# Nanobody design against an Hpt domain-containing protein

The target is an Hpt domain-containing protein from *Microlunatus*.

Target sequence: MGEHDAMMARFVHDYLELLDHRVSSIRHHLDQRNFMTAHVALLSLESTSVMVGAEELASAAGRLREAVEEGERDEVDDLMADVAGEAERTREQLGEGGTAPRADQPEP

Starting nanobody, numbered sequentially along the chain: DVQLQESGGGLVQAGGSLRLSCAASGSISDFFVAGWWRQAPGKEREFVARIFRDGSTSLADSVKGRFTISIDSAENTLALQMNRLKPEDTAVYYCFAVGDDAYWGQGTQVTVSS

A model of the two together, with the target as the first chain:
């Protein structure tokens, strides 16, 4: 087993361990109209999602981040729901909450 | 711990220009994104501009065409060039940077007199 594979597995594990908290924190800040704090939390979620290969979650986080940047308050609830949904799918695909991805296939 | 410090704020006449800088105690080029928010008196904080490490930028509609965001790796600073300033640009300007963690500065006051 390569050291690169072990390091990536540890990074993915830590990412998944924090994922629910990150999503809940973003929702909380948006609900409190703390858009500055939500913005940087979204940027962090977007970046780390790219690093673990969670492309759909990264895309959802990016769309919500853009809405925050544009001041598009009416779209925030729907885009936040997209982030939450993709976070749930990412957890299933990367395997912490029950179903691990197969070694060489993505999960639906 | 990384610290961010804004500088370059002050009083300027409407139509004038001002350049804000944000210095990082670590390397600014280690962050994947950095930018600016502002807060005018009695108003909510408002996004101003951000820049990704790859150079792509976004600016709020209210400042497009007047403000430019850049990173100066040699000076280890984030910069905001503000041209054609208006009284409604009066605010405290906060820099931020995001890498493994997120950091905010303390803010610098910009006042645009008519």
């Amino acid at each position: 087993m390569g050291e690169h594979d072990a390091m990536m597995a540890r990074f993915v594990h830590d990412y998944l361990e924090l994922l629910d908290h990150r999503v809940s924190s973003i929702r909380h800040h948006l609900d409190q109209r703390n858009f500055m704090t939500a913005h940087v939390a979204l940027l962090s979620l977007e970046s780390t999602s790219v690093m673990v290969g969670a492309e759909e979650l990264a895309s959802a986080a990016g769309r919500l981040r853009e809405a925050v940047e544009e001041g598009e308050r009416d779209e925030v609830d729907d885009l936040m729901a997209d982030v939450a949904g993709e976070a749930e799918r990412t957890r299933e695909q990367l395997g912490e909450g029950g179903t691990a991805p197969r070694a060489d296939q993505p999960e639906p | 711990d990384v610290q961010l410090q804004e500088s370059g704020g002050g009083l300027v006449q409407a139509g004038g220009s001002l350049r804000l800088s944000c210095a990082a105690s670590g390397s600014i080029s280690d962050f994947f994104v950095a930018g600016w928010w502002r807060q005018a008196p009695g108003k909510e904080r408002e996004f101003v501009a951000r820049i990704f490490r790859d150079g792509s930028t976004s600016l709020a509609d209210s400042v497009k065409g007047r403000f430019t965001i850049s990173i100066d790796s040699a000076e280890n600073t984030l910069a905001l060039q503000m041209n054609r300033l208006k009284p409604e640009d009066t605010a405290v300007y906060y820099c931020f940077a995001v890498g493994d963690d997120a950091y905010w500065g303390q803010g610098t006051q910009v006042t645009v007199s008519s």

All structures here are computed rather than measured, so every effect on binding should be read as a prediction.

## CDR1 and CDR2 around the target's Leu43

The first candidate carries V33I, and its predicted binding is much weaker than that of the starting design. Val33, in the nanobody's CDR1, rests against Leu43 on a target helix, but with isoleucine there the complex has no reliable modeled arrangement. Both side chains are hydrophobic and beta-branched, differing by just a methylene group, so the likely explanation is a snug site with little room to spare. The starting design remains the incumbent, the best so far and the parent of the next candidate.

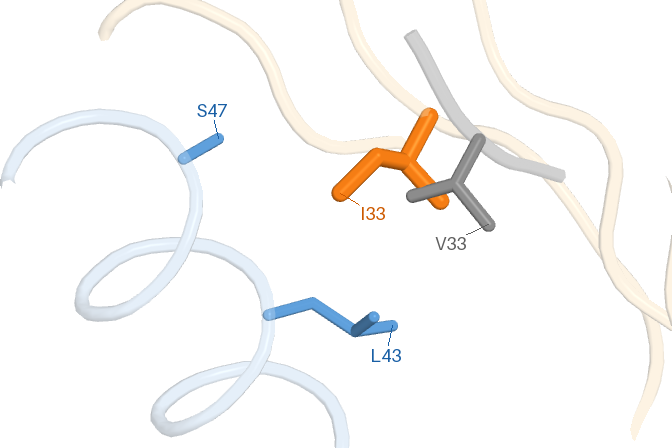
V33I beside the target's Leu43 and Ser47, with the old side chain in gray, the new one in orange and target residues in blue. These views use one predicted model apiece and draw its polar contacts as dashes; the discussion ignores those that don't recur across predictions.

The pair F32N/F52Y is expected to enhance affinity. The nanobody's Phe32 lies across the target's Leu43 and Ser47, whereas the smaller, polar Asn32 only grazes Ser47. In CDR2, Tyr52 keeps the contact that Phe52 makes with the target's Leu43 but gives up the one with Arg65. Nearby, the nanobody's Arg50 settles more closely against the target's Glu69.

Both mutations add polarity, which may suit a hydrophobic patch bordered by polar side chains, but neither can take the credit alone. This candidate becomes the incumbent, and both are carried forward.

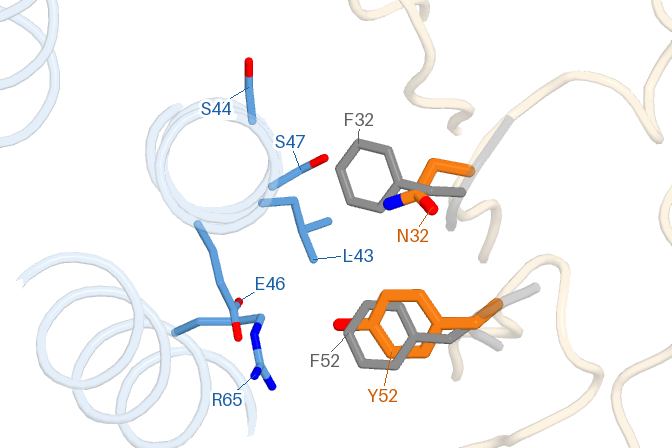
F32N and F52Y with the target's Leu43, Ser44, Glu46, Ser47 and Arg65.

With Y52F/F96D, predicted binding is far weaker, and no dependable docking emerges. Y52F merely restores the ring of the starting design, so suspicion falls mainly on F96D. In the incumbent, Phe96 at the base of CDR3 covers the target's His39, Val40 and Leu43. Aspartate would remove that broad nonpolar surface and put a charge where it could be hard to solvate.

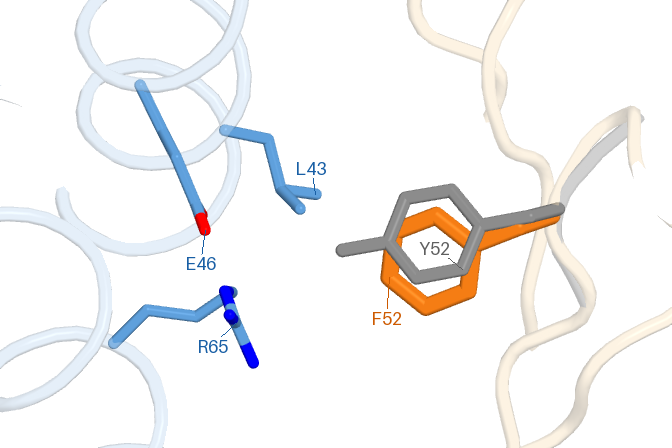
Y52F near the target's Leu43, Glu46 and Arg65, with the variant laid onto the earlier design's pose.

N32L/R50A is expected to hurt badly. The incumbent's Asn32 makes only a glancing contact with the target's Ser47, while its Arg50 forms a salt bridge with the target's Glu69, despite sitting near the similarly charged Arg65. The candidate cannot be placed on the target with any certainty. Since position 32 holds a large hydrophobic residue in the starting design, losing the salt bridge seems a likelier cause than gaining leucine.

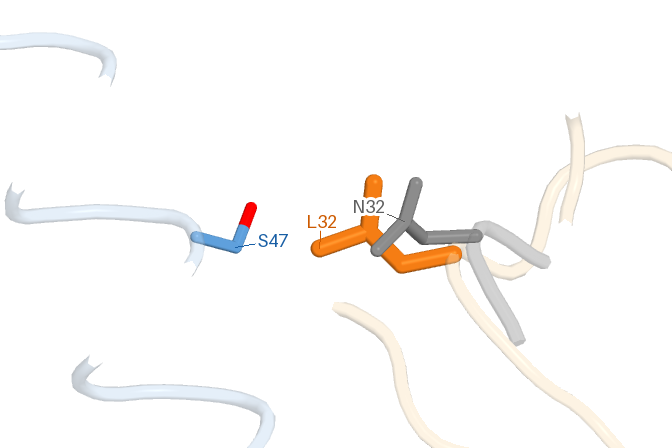
N32L next to the target's Ser47, with the variant superimposed on the earlier design's pose.

Combining Y52F/D54N gives weaker predicted binding. The nanobody's Phe52 holds on to the target's Leu43 and regains Arg65, while the nanobody's Arg50 loses its close fit against the target's Glu69. Position 54 has no lasting contact with the target as either aspartate or asparagine. The result is consistent with a preference for tyrosine at 52, although removing the charge at 54 could also act indirectly.

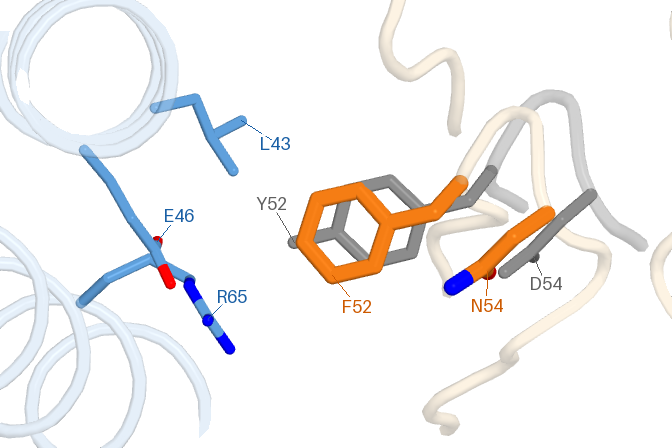
Y52F and D54N, shown with the target's Leu43, Glu46 and Arg65.

On its own, Y52L is expected to reduce affinity sharply. The incumbent's Tyr52 leans on the target's Leu43, but Leu52 makes no consistent contact, and the nanobody's Arg50 again fits less closely against the target's Glu69. Hydrophobicity alone appears insufficient here. The shorter, branched leucine probably lacks the reach and flat face of a six-membered ring.

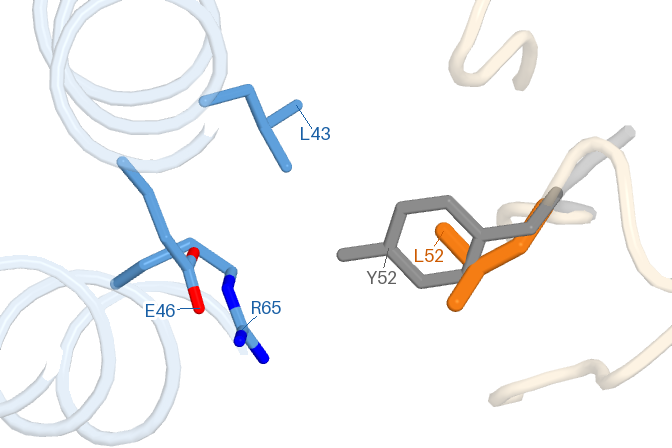
Y52L alongside the target's Leu43, Glu46 and Arg65.

## CDR3 over Val40, and the neighboring CDR1 and CDR2 contacts

Next comes V98G, for which predicted binding is much weaker. In the incumbent's CDR3, Val98 nestles against the target's Val40 and Ser44; glycine keeps only a faint touch on Val40. The backbone of the nanobody's Gly99 gains a hydrogen bond to the target's Ser44, and the nanobody's Arg50 moves against the target's Arg65. The new hydrogen bond apparently cannot pay for the lost nonpolar contact, and a second consecutive glycine may also loosen the loop.

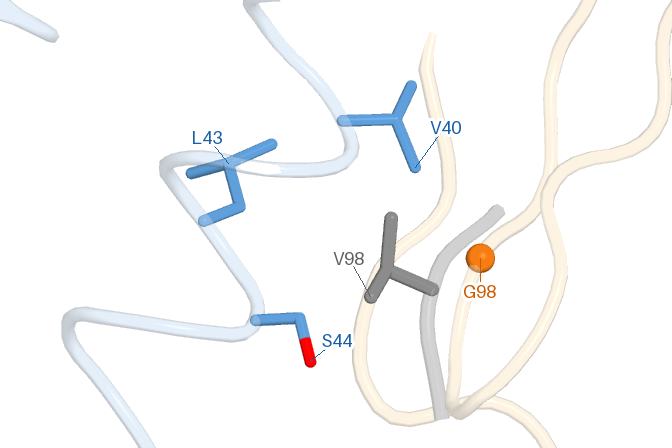
V98G with the target's Val40, Leu43 and Ser44.

N32P/A102S is expected to hurt. Proline at the nanobody's position 32 loses the light contact that asparagine makes with the target's Ser47, while Ser102 sits against the target's Val40 just as Ala102 does. These small contact changes explain little. Proline may distort CDR1, or the serine hydroxyl may be poorly suited to a nonpolar neighbor, and this candidate cannot separate the two.

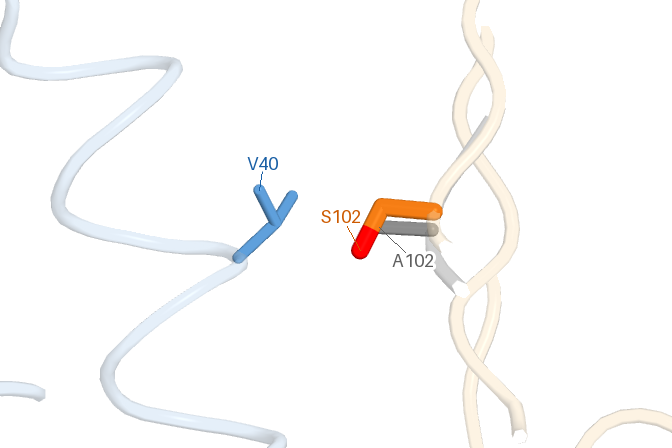
A102S beside the target's Val40.

For Y52F/A102D, the expected loss of affinity is large. Phe52 again contacts the target's Leu43 and Arg65, and the nanobody's Arg50 again eases away from its close fit with the target's Glu69. Asp102 stays against the target's Val40, replacing alanine's methyl group with a charged side chain beside a hydrophobic one. Because Y52F costs less when paired with D54N, the aspartate plausibly accounts for the extra damage.

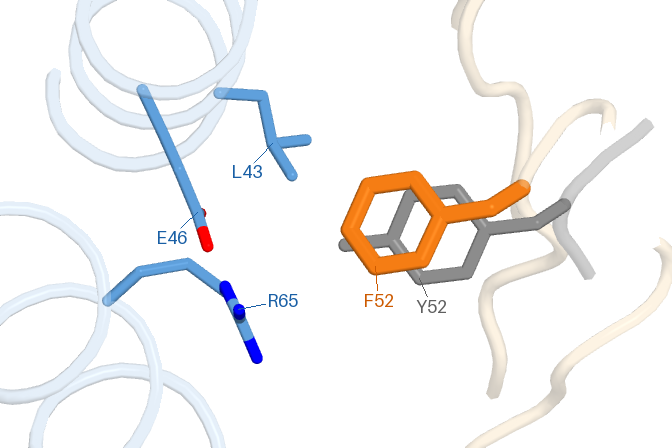
Y52F with the target's Leu43, Glu46 and Arg65.

## CDR2 facing Arg65 and Glu69

The single mutation R50G leaves predicted binding far weaker, with no trustworthy placement of the nanobody. Glycine deletes the side chain that lies along the target's Glu69 and pairs with its charge. Any relief from repulsion by the target's Arg65 seems small beside that loss, though glycine could also destabilize the nanobody's own strand. With nothing else changed, this result supports the suspicion that R50A drives the earlier N32L/R50A outcome.

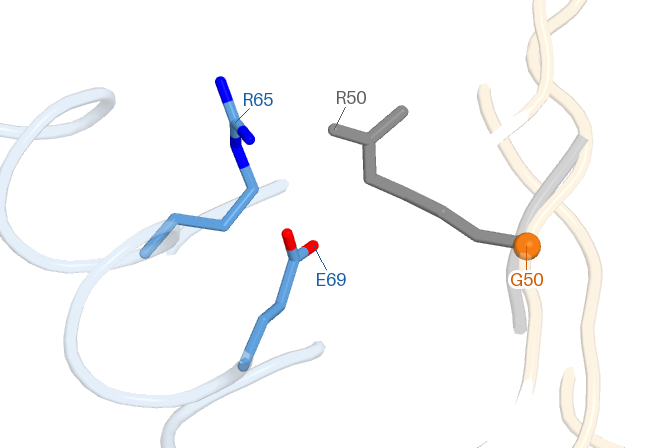
R50G near the target's Arg65 and Glu69, with the variant overlaid on the earlier design's pose.

Y52H/A102V is expected to reduce affinity. Histidine offers a smaller, more polar ring than tyrosine and only brushes the target's Leu43. The nanobody's Arg50 trades its close fit with the target's Glu69 for one with Arg65, bringing positive groups together. Val102 preserves alanine's contact with the target's Val40. The visible changes thus center on CDR2, but a cost from the bulkier valine cannot be excluded.

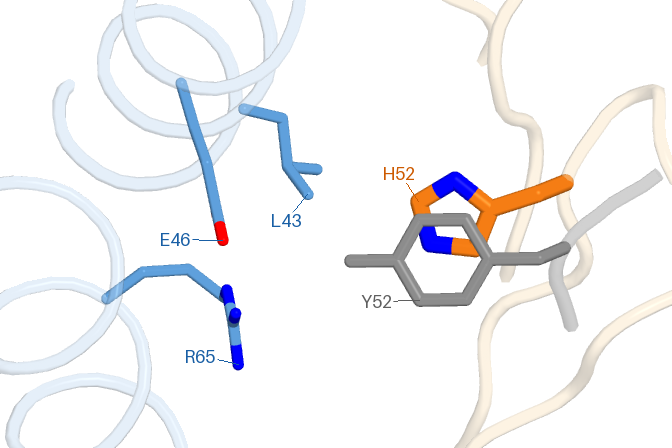
Y52H next to the target's Leu43, Glu46 and Arg65.

With R50K, predicted binding is stronger. Lysine keeps the salt bridge to the target's Glu69 and remains near the target's Arg65, but it does not lie as closely along Glu69 as arginine does. That suggests the charge pair matters more than the extra surface contact. The contacts do not explain the gain itself; perhaps a compact ammonium group fits beside Arg65 more easily than a second broad guanidinium. R50K joins F32N/F52Y in the new incumbent.

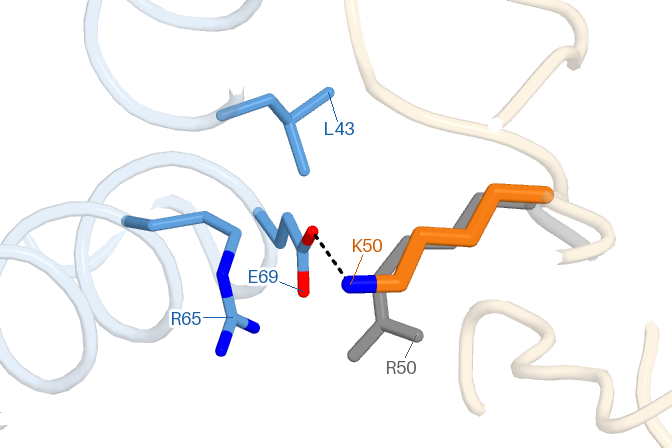
R50K with the target's Leu43, Arg65 and Glu69.

S58T leaves predicted binding essentially unchanged. The nanobody's Ser58 hydrogen-bonds to the target's Glu69 in the starting design, but has no persistent target contact in the incumbent. Threonine retains the hydroxyl, adds a methyl group and just reaches Glu69. The position appears peripheral enough to accept either residue, and the incumbent keeps serine.

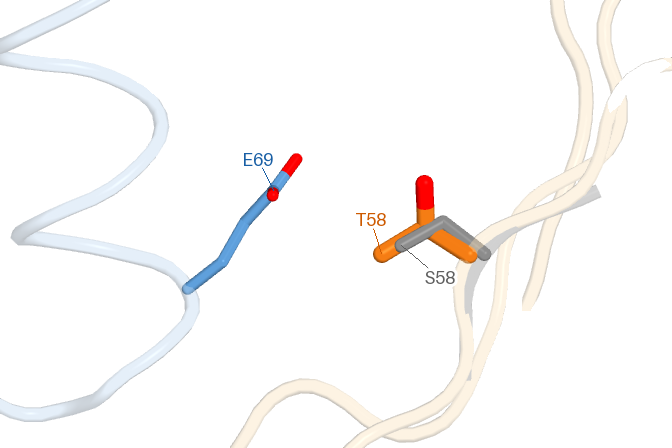
S58T beside the target's Glu69.

## CDR3 and CDR2 along the target's helices

F96S/A102S is expected to hurt severely, and the modeling yields no convincing complex. In the incumbent, Phe96 spans the target's His39, Val40 and Leu43, and Ala102 also meets Val40. Two serines would leave this surface with a smaller, more polar cover. A102S appears earlier in a candidate that still docks, whereas both candidates lacking Phe96 do not, which points to the missing ring as the main cause.

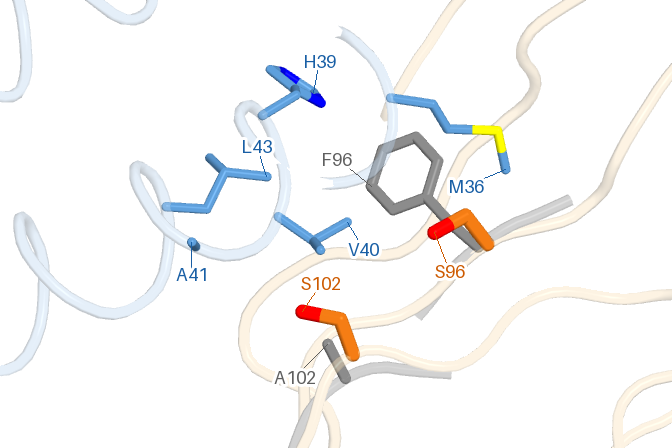
F96S and A102S with the target's Met36, His39, Val40, Ala41 and Leu43, the variant laid onto the earlier design's pose.

Predicted binding is much weaker for Y52W/V98W. The incumbent's Tyr52 lightly touches the target's Leu43 and Arg65, and its Val98 sits on the target's Val40 and Ser44. With both tryptophans, the nanobody docks in a different way. Trp52 now meets the target's Phe11, Asp14, Tyr15, Leu18, Arg22 and Thr48, while Trp98 meets Met7, Met8, Phe11, Met51 and Pro108.

One or both indoles may be too large for the original site. Extensive contacts in a relocated complex are not in themselves evidence of a better design.

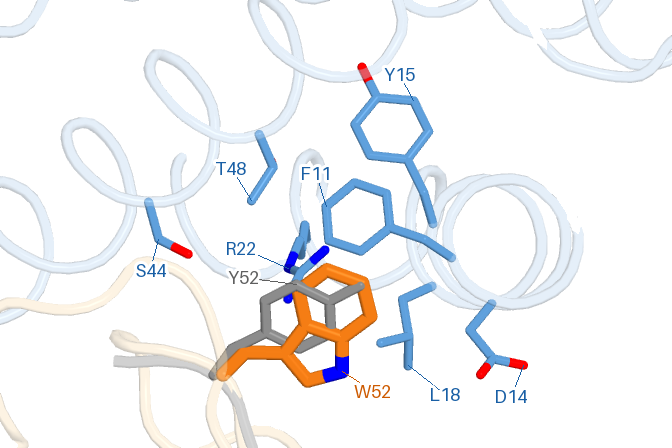
Y52W with the target's Phe11, Asp14, Tyr15, Leu18, Arg22, Ser44 and Thr48, the old binder laid onto the new pose.

K50E/A102W is expected to reduce affinity greatly. Reversing the charge at the nanobody's position 50 removes the clash of charges with the target's Arg65, but turns the salt bridge with Glu69 into a repulsion. Trp102 keeps alanine's contact with the target's Val40 and extends to Ala41, and the whole nanobody shifts. The result fits the idea that Glu69 is the partner that matters at position 50, although the bulk of tryptophan may contribute. The incumbent stands.

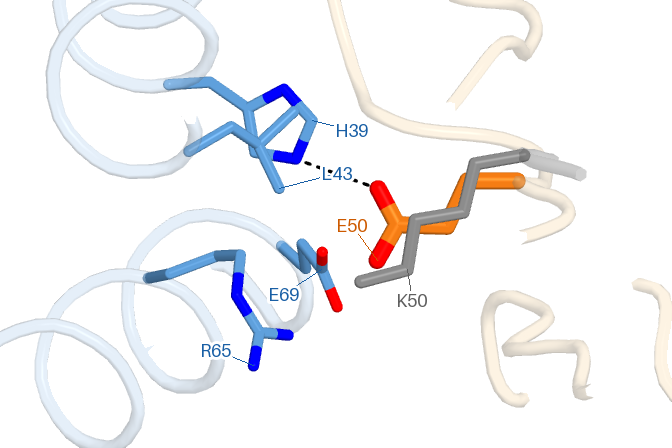
K50E with the target's His39, Leu43, Arg65 and Glu69.

## The assembled interface

The best design overall carries F32N/R50K/F52Y. Its predicted binding is much stronger than that of the starting nanobody, and its interface is modeled with confidence.

Final sequence: DVQLQESGGGLVQAGGSLRLSCAASGSISDFNVAGWWRQAPGKEREFVAKIYRDGSTSLADSVKGRFTISIDSAENTLALQMNRLKPEDTAVYYCFAVGDDAYWGQGTQVTVSS

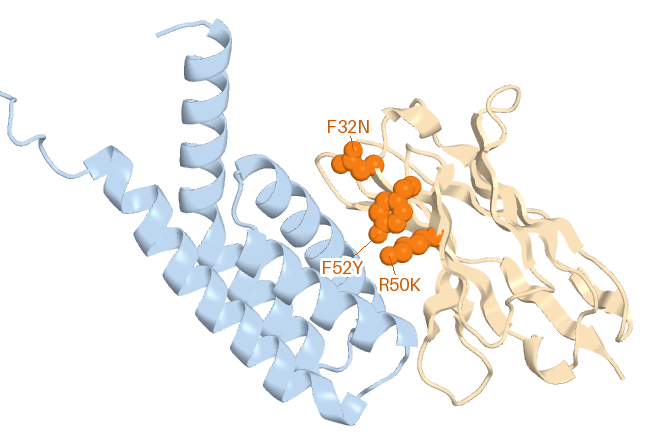
The whole final complex, with the target in pale blue, the nanobody in pale orange and the side chains that differ from the start as orange spheres.

The predictions favor a binder that covers the target's helical patch of Met36, His39, Val40 and Leu43 with well-fitted nonpolar side chains. On the nanobody, that means the aromatic Phe96 over the target's His39, Val40 and Leu43, Val33 against Leu43, and Val98 against Val40 and Ser44. Alanine is the best-supported choice at 102, though it is never varied alone.

The nanobody's framework supplies much of the rest, and these residues are not tested by mutation. Trp37 contacts the target's Phe35, Met36, His39 and Val68 and hydrogen-bonds to His39, while Phe47 meets the target's His39 and Glu69. The nanobody's Arg45, Tyr94 and Trp104 gather around the target's Met36, and its Glu44 forms a salt bridge with the target's Arg33.

In CDR2, the predictions favor a positive charge at 50 to pair with the target's Glu69, with lysine ahead of arginine. They also favor tyrosine at 52 alongside asparagine at 32 in CDR1, although neither keeps a substantial contact in the final model. Serine and threonine do equally well at 58. They disfavor removing or reversing the charge at 50, enlarging Val33, stripping Val98 to glycine and putting leucine at 52. Paired mutations also argue, less directly, against small polar residues at 96, a charge facing the target's Val40, and tryptophan at 52, 98 or 102.